# Minibinder design against the AbiEii toxin

The target is the bacterial nucleotidyl transferase AbiEii toxin, from a type IV toxin-antitoxin system.

Target sequence: MREIARGPEGLRRELFRETARKMGIHEAIVEKDFWVCAILEVLFSSSEWKTKFVFKGGTSLSKAYGLIERFSEDIDLILDWRELGFLNDEPWKPESNTQKDRFVKDMNPITTSYLRESFVPSFQRELTNCLGPLVQAESHDDGVRIRYPGIFANPAILSWILLEIGPLAGWTPQEKKTITPYAYRYFSAKFKNPSSSVTVITAERTFWEKATIL

Starting binder sequence: GRRRKERLRERIEELLEIFLYLAGKHDNEKDLEDKLNQIDFKNEKEKEAFKKFLKKSFKLFKKIKEKGDPDNFEKYFEIFKEIYEEFLDKLN

Predicted complex (target, then binder):
């Protein structure tokens, strides 16, 4: 992925266009899927960050487990709450809905400050080194937004990737899964480093959370 | 309204799809239950309600597997929805 990300725009244009043609989907979907996979590869190969995050949610079900055929745009991540200074507490186990809601409200600004001050500056350096200077991370209230050098436009698709990051989800059980971009599925010979190993919440845990969380 | 019902239907459909994958991946109800025992439930009531939900959902899976009739998806969805709604009622 990294060679393609840093490579000529014309090669990415051809690769994404031909993949989209074979799949019968819009080129902007194939492009965004590539950058989602590339960003996850950088995150989960980072010696500083790879142990502090776990991949979850709808995109993990589609990319890691192949359960959902539709494209999912956002990356849901669980941040290790110990990065926020909670050494002995398990903030994801509230005693009531009222206690949970208050704790979430208190945690949001702490999480946002950590992402802005600690994560984004460090991760931006890794994104630049691995994927090139046109990949830009910014902290926002909804998480971290990552802009990529987009070639294709579609009004139904956001021009950035959202990392939705929070400490308030179940951290275990985890497993390692391999993810690959759509372009690898059809043009594997063009990839030197086609896949990434990501740490993901198990499908069993995801089922339980979706069944029990309203 | 109608849009809230459509969003609820989509959530239950997604949940059914995930369940069918898990049910097909594991040898039996006990195997899946053992994987789920690694999860920290809030209390014993939630744990027992979820176990009952799994048992009923596995009975539905066996009927789907035995009949193999894709034209009955809406019937199977409505049965799963009733099982899931019973589970939600026990949490309240």
């Amino acid at each position: 992925m990294r060679e393609i990300a840093r490579g000529p725009e014309g090669l990415r244009r051809e690769l994404f266009r031909e993949t989209a043609r074979k799949m019968g989907i819009h080129e902007a979907i194939v492009e965004k899927d590539f950058w989602v996979c590339a960003i996850l590869e950088v995150l989960f190969s980072s010696s500083e960050w790879k142990t502090k995050f776990v991949f979850k949610g709808g995109t993990s079900l589609s990319k890691a487990y192949g359960l959902i055929e539709r494209f999912s745009e956002d990356i849901d991540l669980i941040l290790d709450w110990r990065e926020l200074g909670f050494l002995n507490d398990e903030p994801w186990k509230p005693e009531s809905n009222t206690q949970k809601d208050r704790f979430v409200k208190d945690m949001n600004p702490i999480t946002t400050s950590y992402l802005r001050e600690s994560f984004v500056p460090s991760f931006q350096r890794e994104l630049t080194n691995c994927l090139g200077p046109l990949v830009q991370a910014e902290s926002h209230d909804d998480g971290v937004r990552i802009r990529y050098p987009g070639i294709f436009a579609n009004p139904a698709i956001l021009s950035w990737i959202l990392l939705e990051i929070g400490p308030l989800a179940g951290w275990t059980p985890q497993e390692k899964k391999t993810i690959t971009p759509y372009a690898y599925r059809y043009f594997s010979a063009k990839f030197k480093n086609p896949s990434s190993s990501v740490t993901v919440i198990t499908a069993e845990r995801t089922f339980w959370e979706k069944a029990t969380i309203l | 309204g109608r849009r809230r019902k459509e969003r609820l239907r989509e959530r239950i459909e997604e949940l059914l799809e995930i369940f069918l994958y898990l049910a097909g991946k594991h040898d039996n109800e006990k195997d899946l239950e053992d994987k789920l025992n690694q999860i920290d439930f809030k209390n014993e009531k939630e744990k027992e309600a979820f176990k009952k939900f799994l048992k009923k959902s596995f009975k539905l899976f066996k009927k789907i597997k035995e009949k193999g009739d894709p034209d009955n998806f809406e019937k199977y969805f409505e049965i799963f929805k009733e099982i899931y709604e019973e589970f939600l009622d026990k949490l309240n």

All structures and effects described here are computed predictions, and none has been confirmed by experiment.

## 1. Q38K

Substituting Q to K at position 38, in the binder's second helix, has a negative predicted effect. Glutamine only grazes target P173, while lysine packs against it. The closer contact does not explain the loss, and the substitution is dropped.

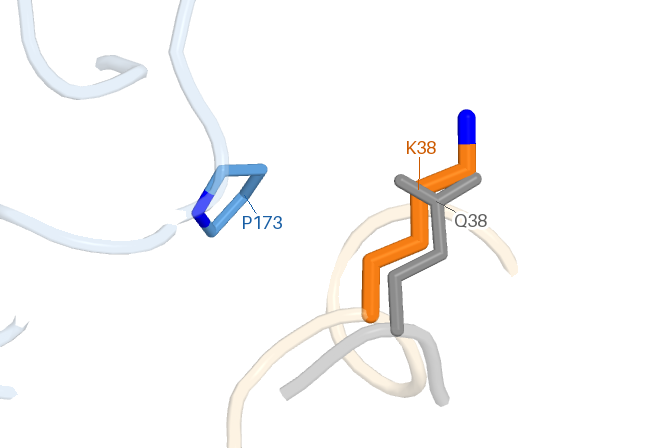
Q38K beside target P173, with the old side chain in gray, the new one in orange and target residues in blue. The close-ups each come from a single predicted structure, whose polar contacts are dashed; the discussion ignores those that don't recur across predictions.

## 2. D40S

With D to S at loop position 40, the predicted effect is neutral. Serine gives up a salt bridge to target K93 but also removes a negative charge near target E90, so the changes may cancel. Binder Y21 gains contact with target A203. The parent sequence stays.

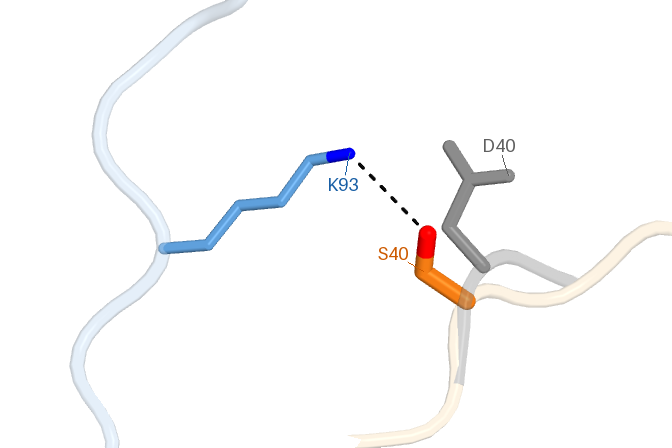
D40S with target K93.

## 3. F19L

The mutant with F to L at position 19, in the first helix, is a poorer predicted binder and is set aside. The parent's phenylalanine rests against target F207, whereas the mutant cannot be placed reliably. Leucine probably fills this space less well than an aromatic ring.

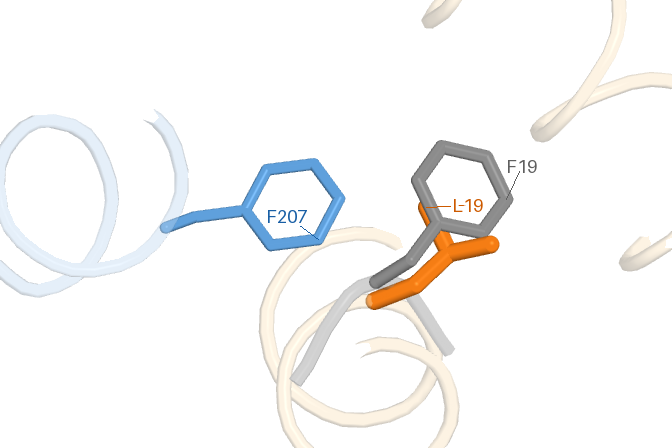
F19L with target F207.

## 4. I18W

Changing I to W at position 18, also in the first helix, has a strongly negative predicted effect. Isoleucine sits against target L61 and F207; with tryptophan, the binding mode becomes uncertain. The bulky ring may not fit, and I18 is kept.

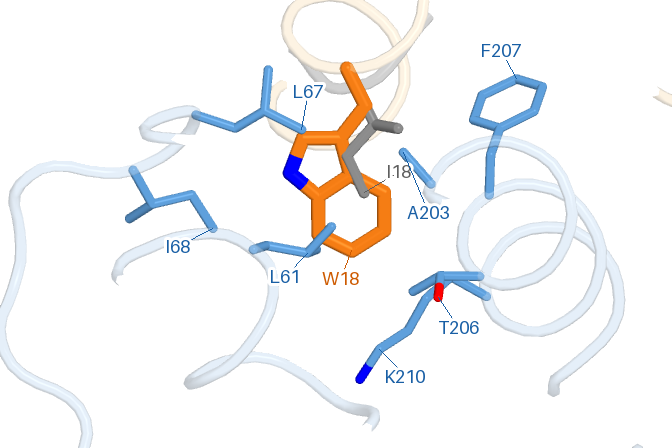
I18W among target residues including L61, F207 and K210.

## 5. L15V

L to V at position 15 gives a much poorer predicted binder. From the first helix, leucine reaches target F207, K210 and A211. The mutant has no dependable docking arrangement, perhaps because valine is shorter and less suited to a helix. Leucine stays.

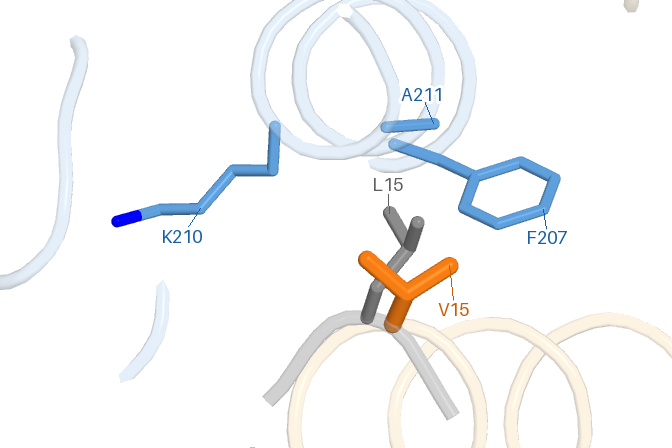
L15V with target F207, K210 and A211.

## 6. I18R

For I to R at position 18, the predicted effect is negative, and the parent sequence stands. The mutant's position on the target is unresolved. A long, charged side chain is presumably a poor replacement for isoleucine against the nonpolar target residues L61 and F207.

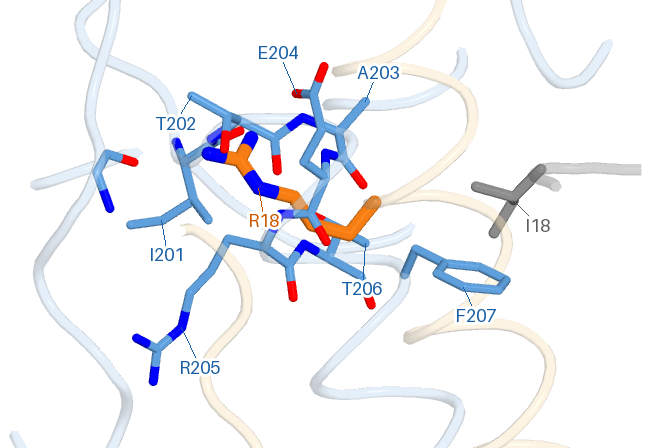
I18R laid onto the parent's pose, with target residues including A203, T206 and F207.

## 7. L22A

The substitution L to A at position 22 makes a far poorer predicted binder and is discarded. This first-helix leucine covers target A203, E204 and F207. No convincing complex emerges with alanine, whose methyl group likely leaves a gap.

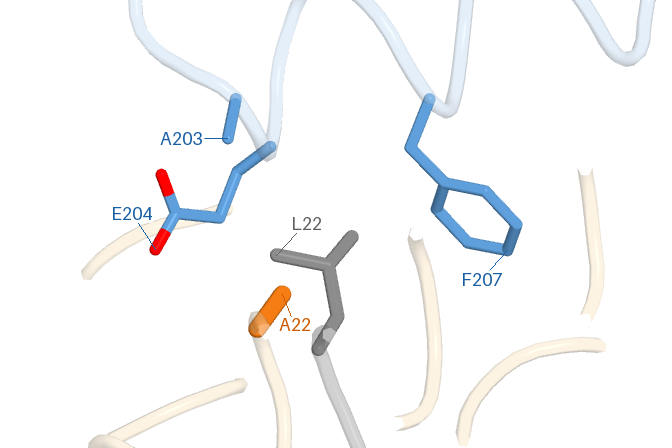
L22A with target A203, E204 and F207.

## 8. I18D

I to D at position 18 has a large negative predicted effect, so isoleucine remains. The modelled placement is again unreliable. Aspartate would trade hydrophobic contact with target L61 and F207 for a charge that is costly to bury.

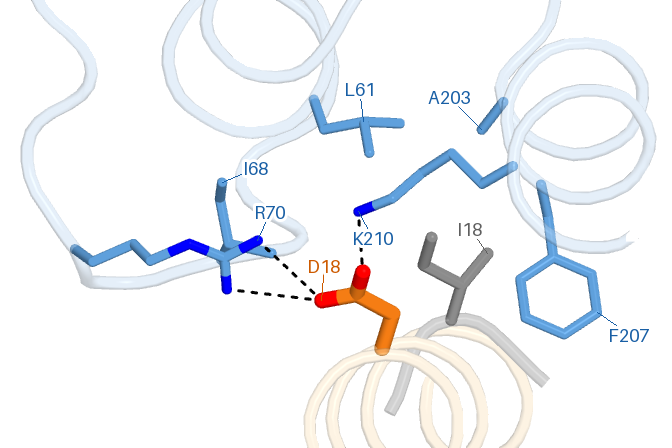
I18D among target residues including L61, R70, F207 and K210.

## 9. L15S

With L to S at position 15, the mutant is a much poorer predicted binder and is not kept. Leucine's packing on target F207, K210 and A211 gives way to an ill-defined complex. Like valine, serine probably lacks the reach to cover this patch.

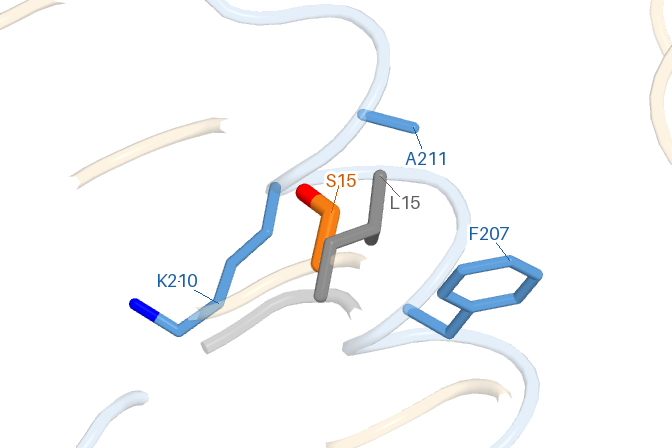
L15S with target F207, K210 and A211.

## 10. F41Y

The predicted effect of F to Y at loop position 41 is positive. Both rings lie against target W208. Elsewhere, binder R11 gains a hydrogen bond to the backbone of target K210, while binder E14 stops packing on that lysine. The contacts show no direct role for the added hydroxyl. This mutant becomes the parent sequence.

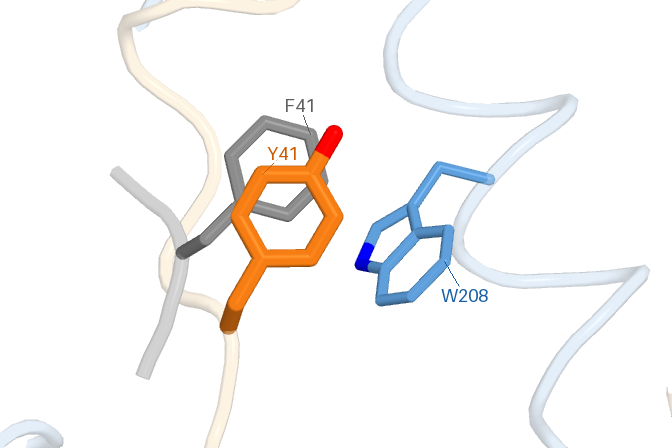
F41Y with target W208.

## 11. E14R

E to R at position 14, in the first helix, yields a poorer predicted binder. Glutamate touches target I68 and forms salt bridges with target R70 and K210. Arginine makes no lasting contact, probably because those positive charges repel it. The substitution is dropped.

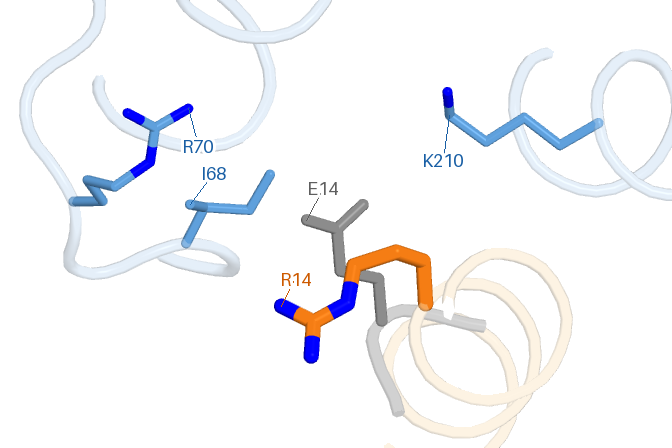
E14R with target I68, R70 and K210.

## 12. I39F

Changing I to F at loop position 39 produces a better predicted binder. Phenylalanine keeps isoleucine's contacts with target R205 and W208 and adds P173 and E204, suggesting that the ring fills the site more fully. Binder L36 now meets target F207, and binder E46 and F50 meet target T212. Packing is lost between binder D40 and target K93, and between binder F87 and target A211. The parent sequence now carries Y41 and F39.

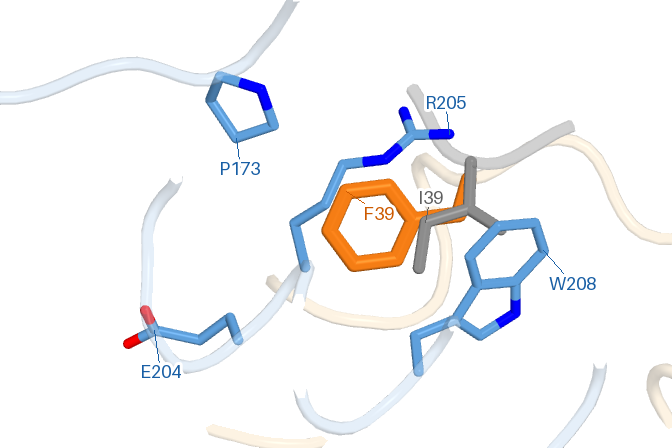
I39F with target P173, E204, R205 and W208.

## 13. F87N

F to N at position 87, in the fourth helix, leaves predicted binding about the same. Phenylalanine now only brushes target A211 and T212, so little is lost when asparagine makes no steady contact. Binder Y84 loses its hydrogen bond and packing to target A211, while binder F50 and L88 gain contact there. The parent sequence is retained.

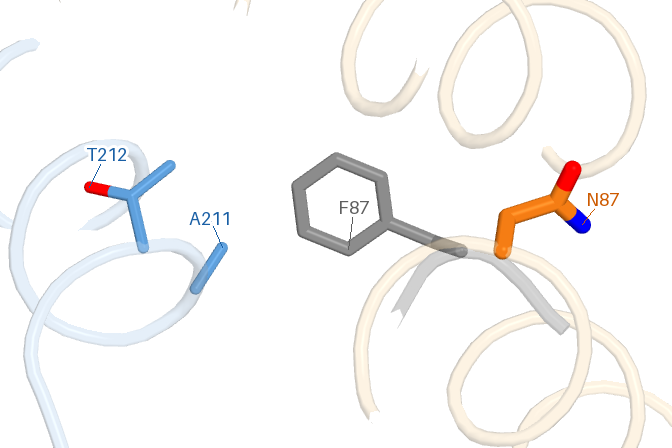
F87N with target A211 and T212.

## 14. E14D

For E to D at position 14, the predicted effect is positive. Aspartate preserves the contact with target I68 and the salt bridges to target R70 and K210, and it also packs on K210. Binder F50 gains contact with target A211. The shorter acid may fit more snugly while keeping the charge pairing that arginine loses. D14 joins the parent sequence.

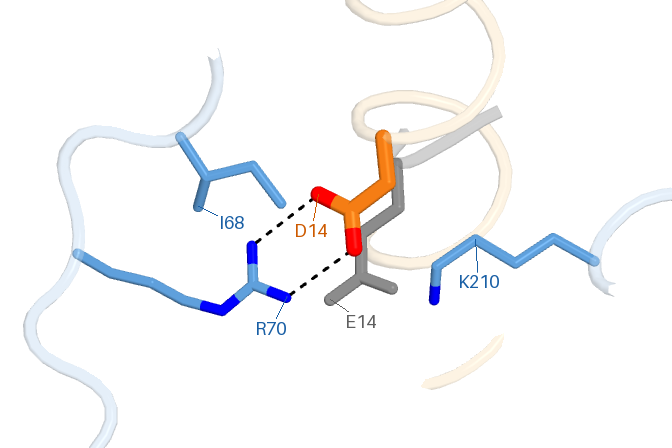
E14D with target I68, R70 and K210.

## 15. D40H

The mutant with D to H at position 40 is neither a better nor a poorer predicted binder, and it is not carried forward. In this parent, aspartate only skims target K93 and W208, and histidine skims W208. As with serine, the result suggests a tolerant position.

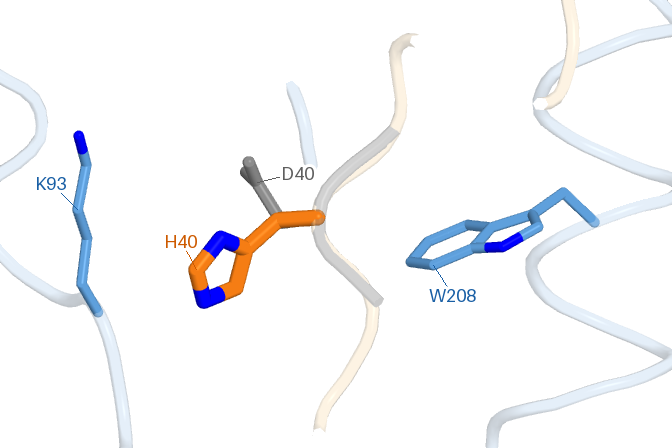
D40H with target K93 and W208.

## 16. I18L

I to L at position 18 has a neutral predicted effect. Leucine keeps the contacts with target L61, A203 and F207, and exchanges K210 for L67 and T206. Unlike tryptophan, arginine or aspartate, it matches isoleucine in size and hydrophobicity, which likely explains the tolerance. The parent sequence is unchanged.

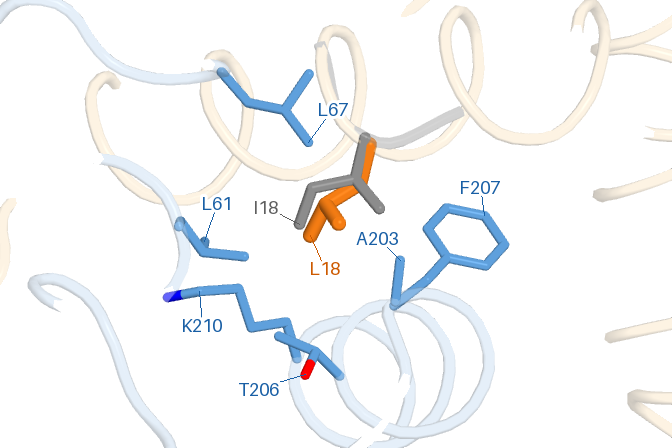
I18L with target L61, L67, A203, T206, F207 and K210.

## Final design

The best design comes from mutant 14 and combines F41Y, I39F and E14D. It is a far better predicted binder than the starting sequence, with a confidently modelled interface.

Final binder sequence: GRRRKERLRERIEDLLEIFLYLAGKHDNEKDLEDKLNQFDYKNEKEKEAFKKFLKKSFKLFKKIKEKGDPDNFEKYFEIFKEIYEEFLDKLN

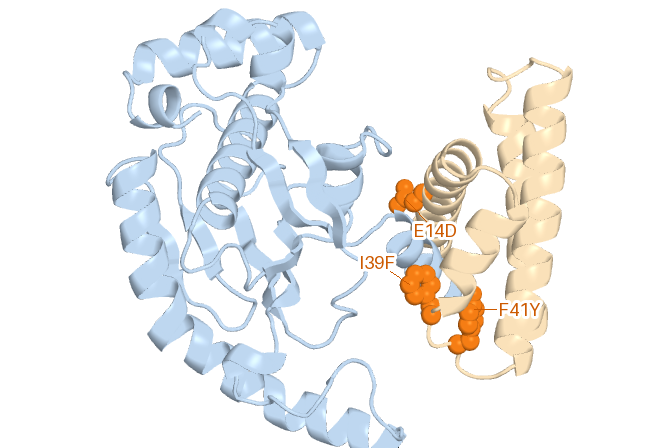
The final complex, with the target in pale blue, the binder in pale orange and the substituted side chains as orange spheres.

## What the target wants from a binder

The predictions favor a hydrophobic face around target F207, built from binder L15, I18, F19 and L22 and supported by L36, F50 and F53. Leucine is preferred at 15 and 22, phenylalanine at 19, and isoleucine or leucine at 18. Avoid smaller side chains at 15, 19 and 22, and very bulky or charged ones at 18.

Beside target W208, the predictions favor aromatic binder residues: phenylalanine at 39 and tyrosine at 41. Facing target R70 and K210, binder position 14 does best with an acid, aspartate ahead of glutamate, and arginine should be avoided. Binder K25 and H26 make polar contacts with target E204, though neither is varied here.

Binder positions 40 and 87 tolerate the substitutions tried, while position 38 fares better as glutamine than as lysine despite lysine's extra contact.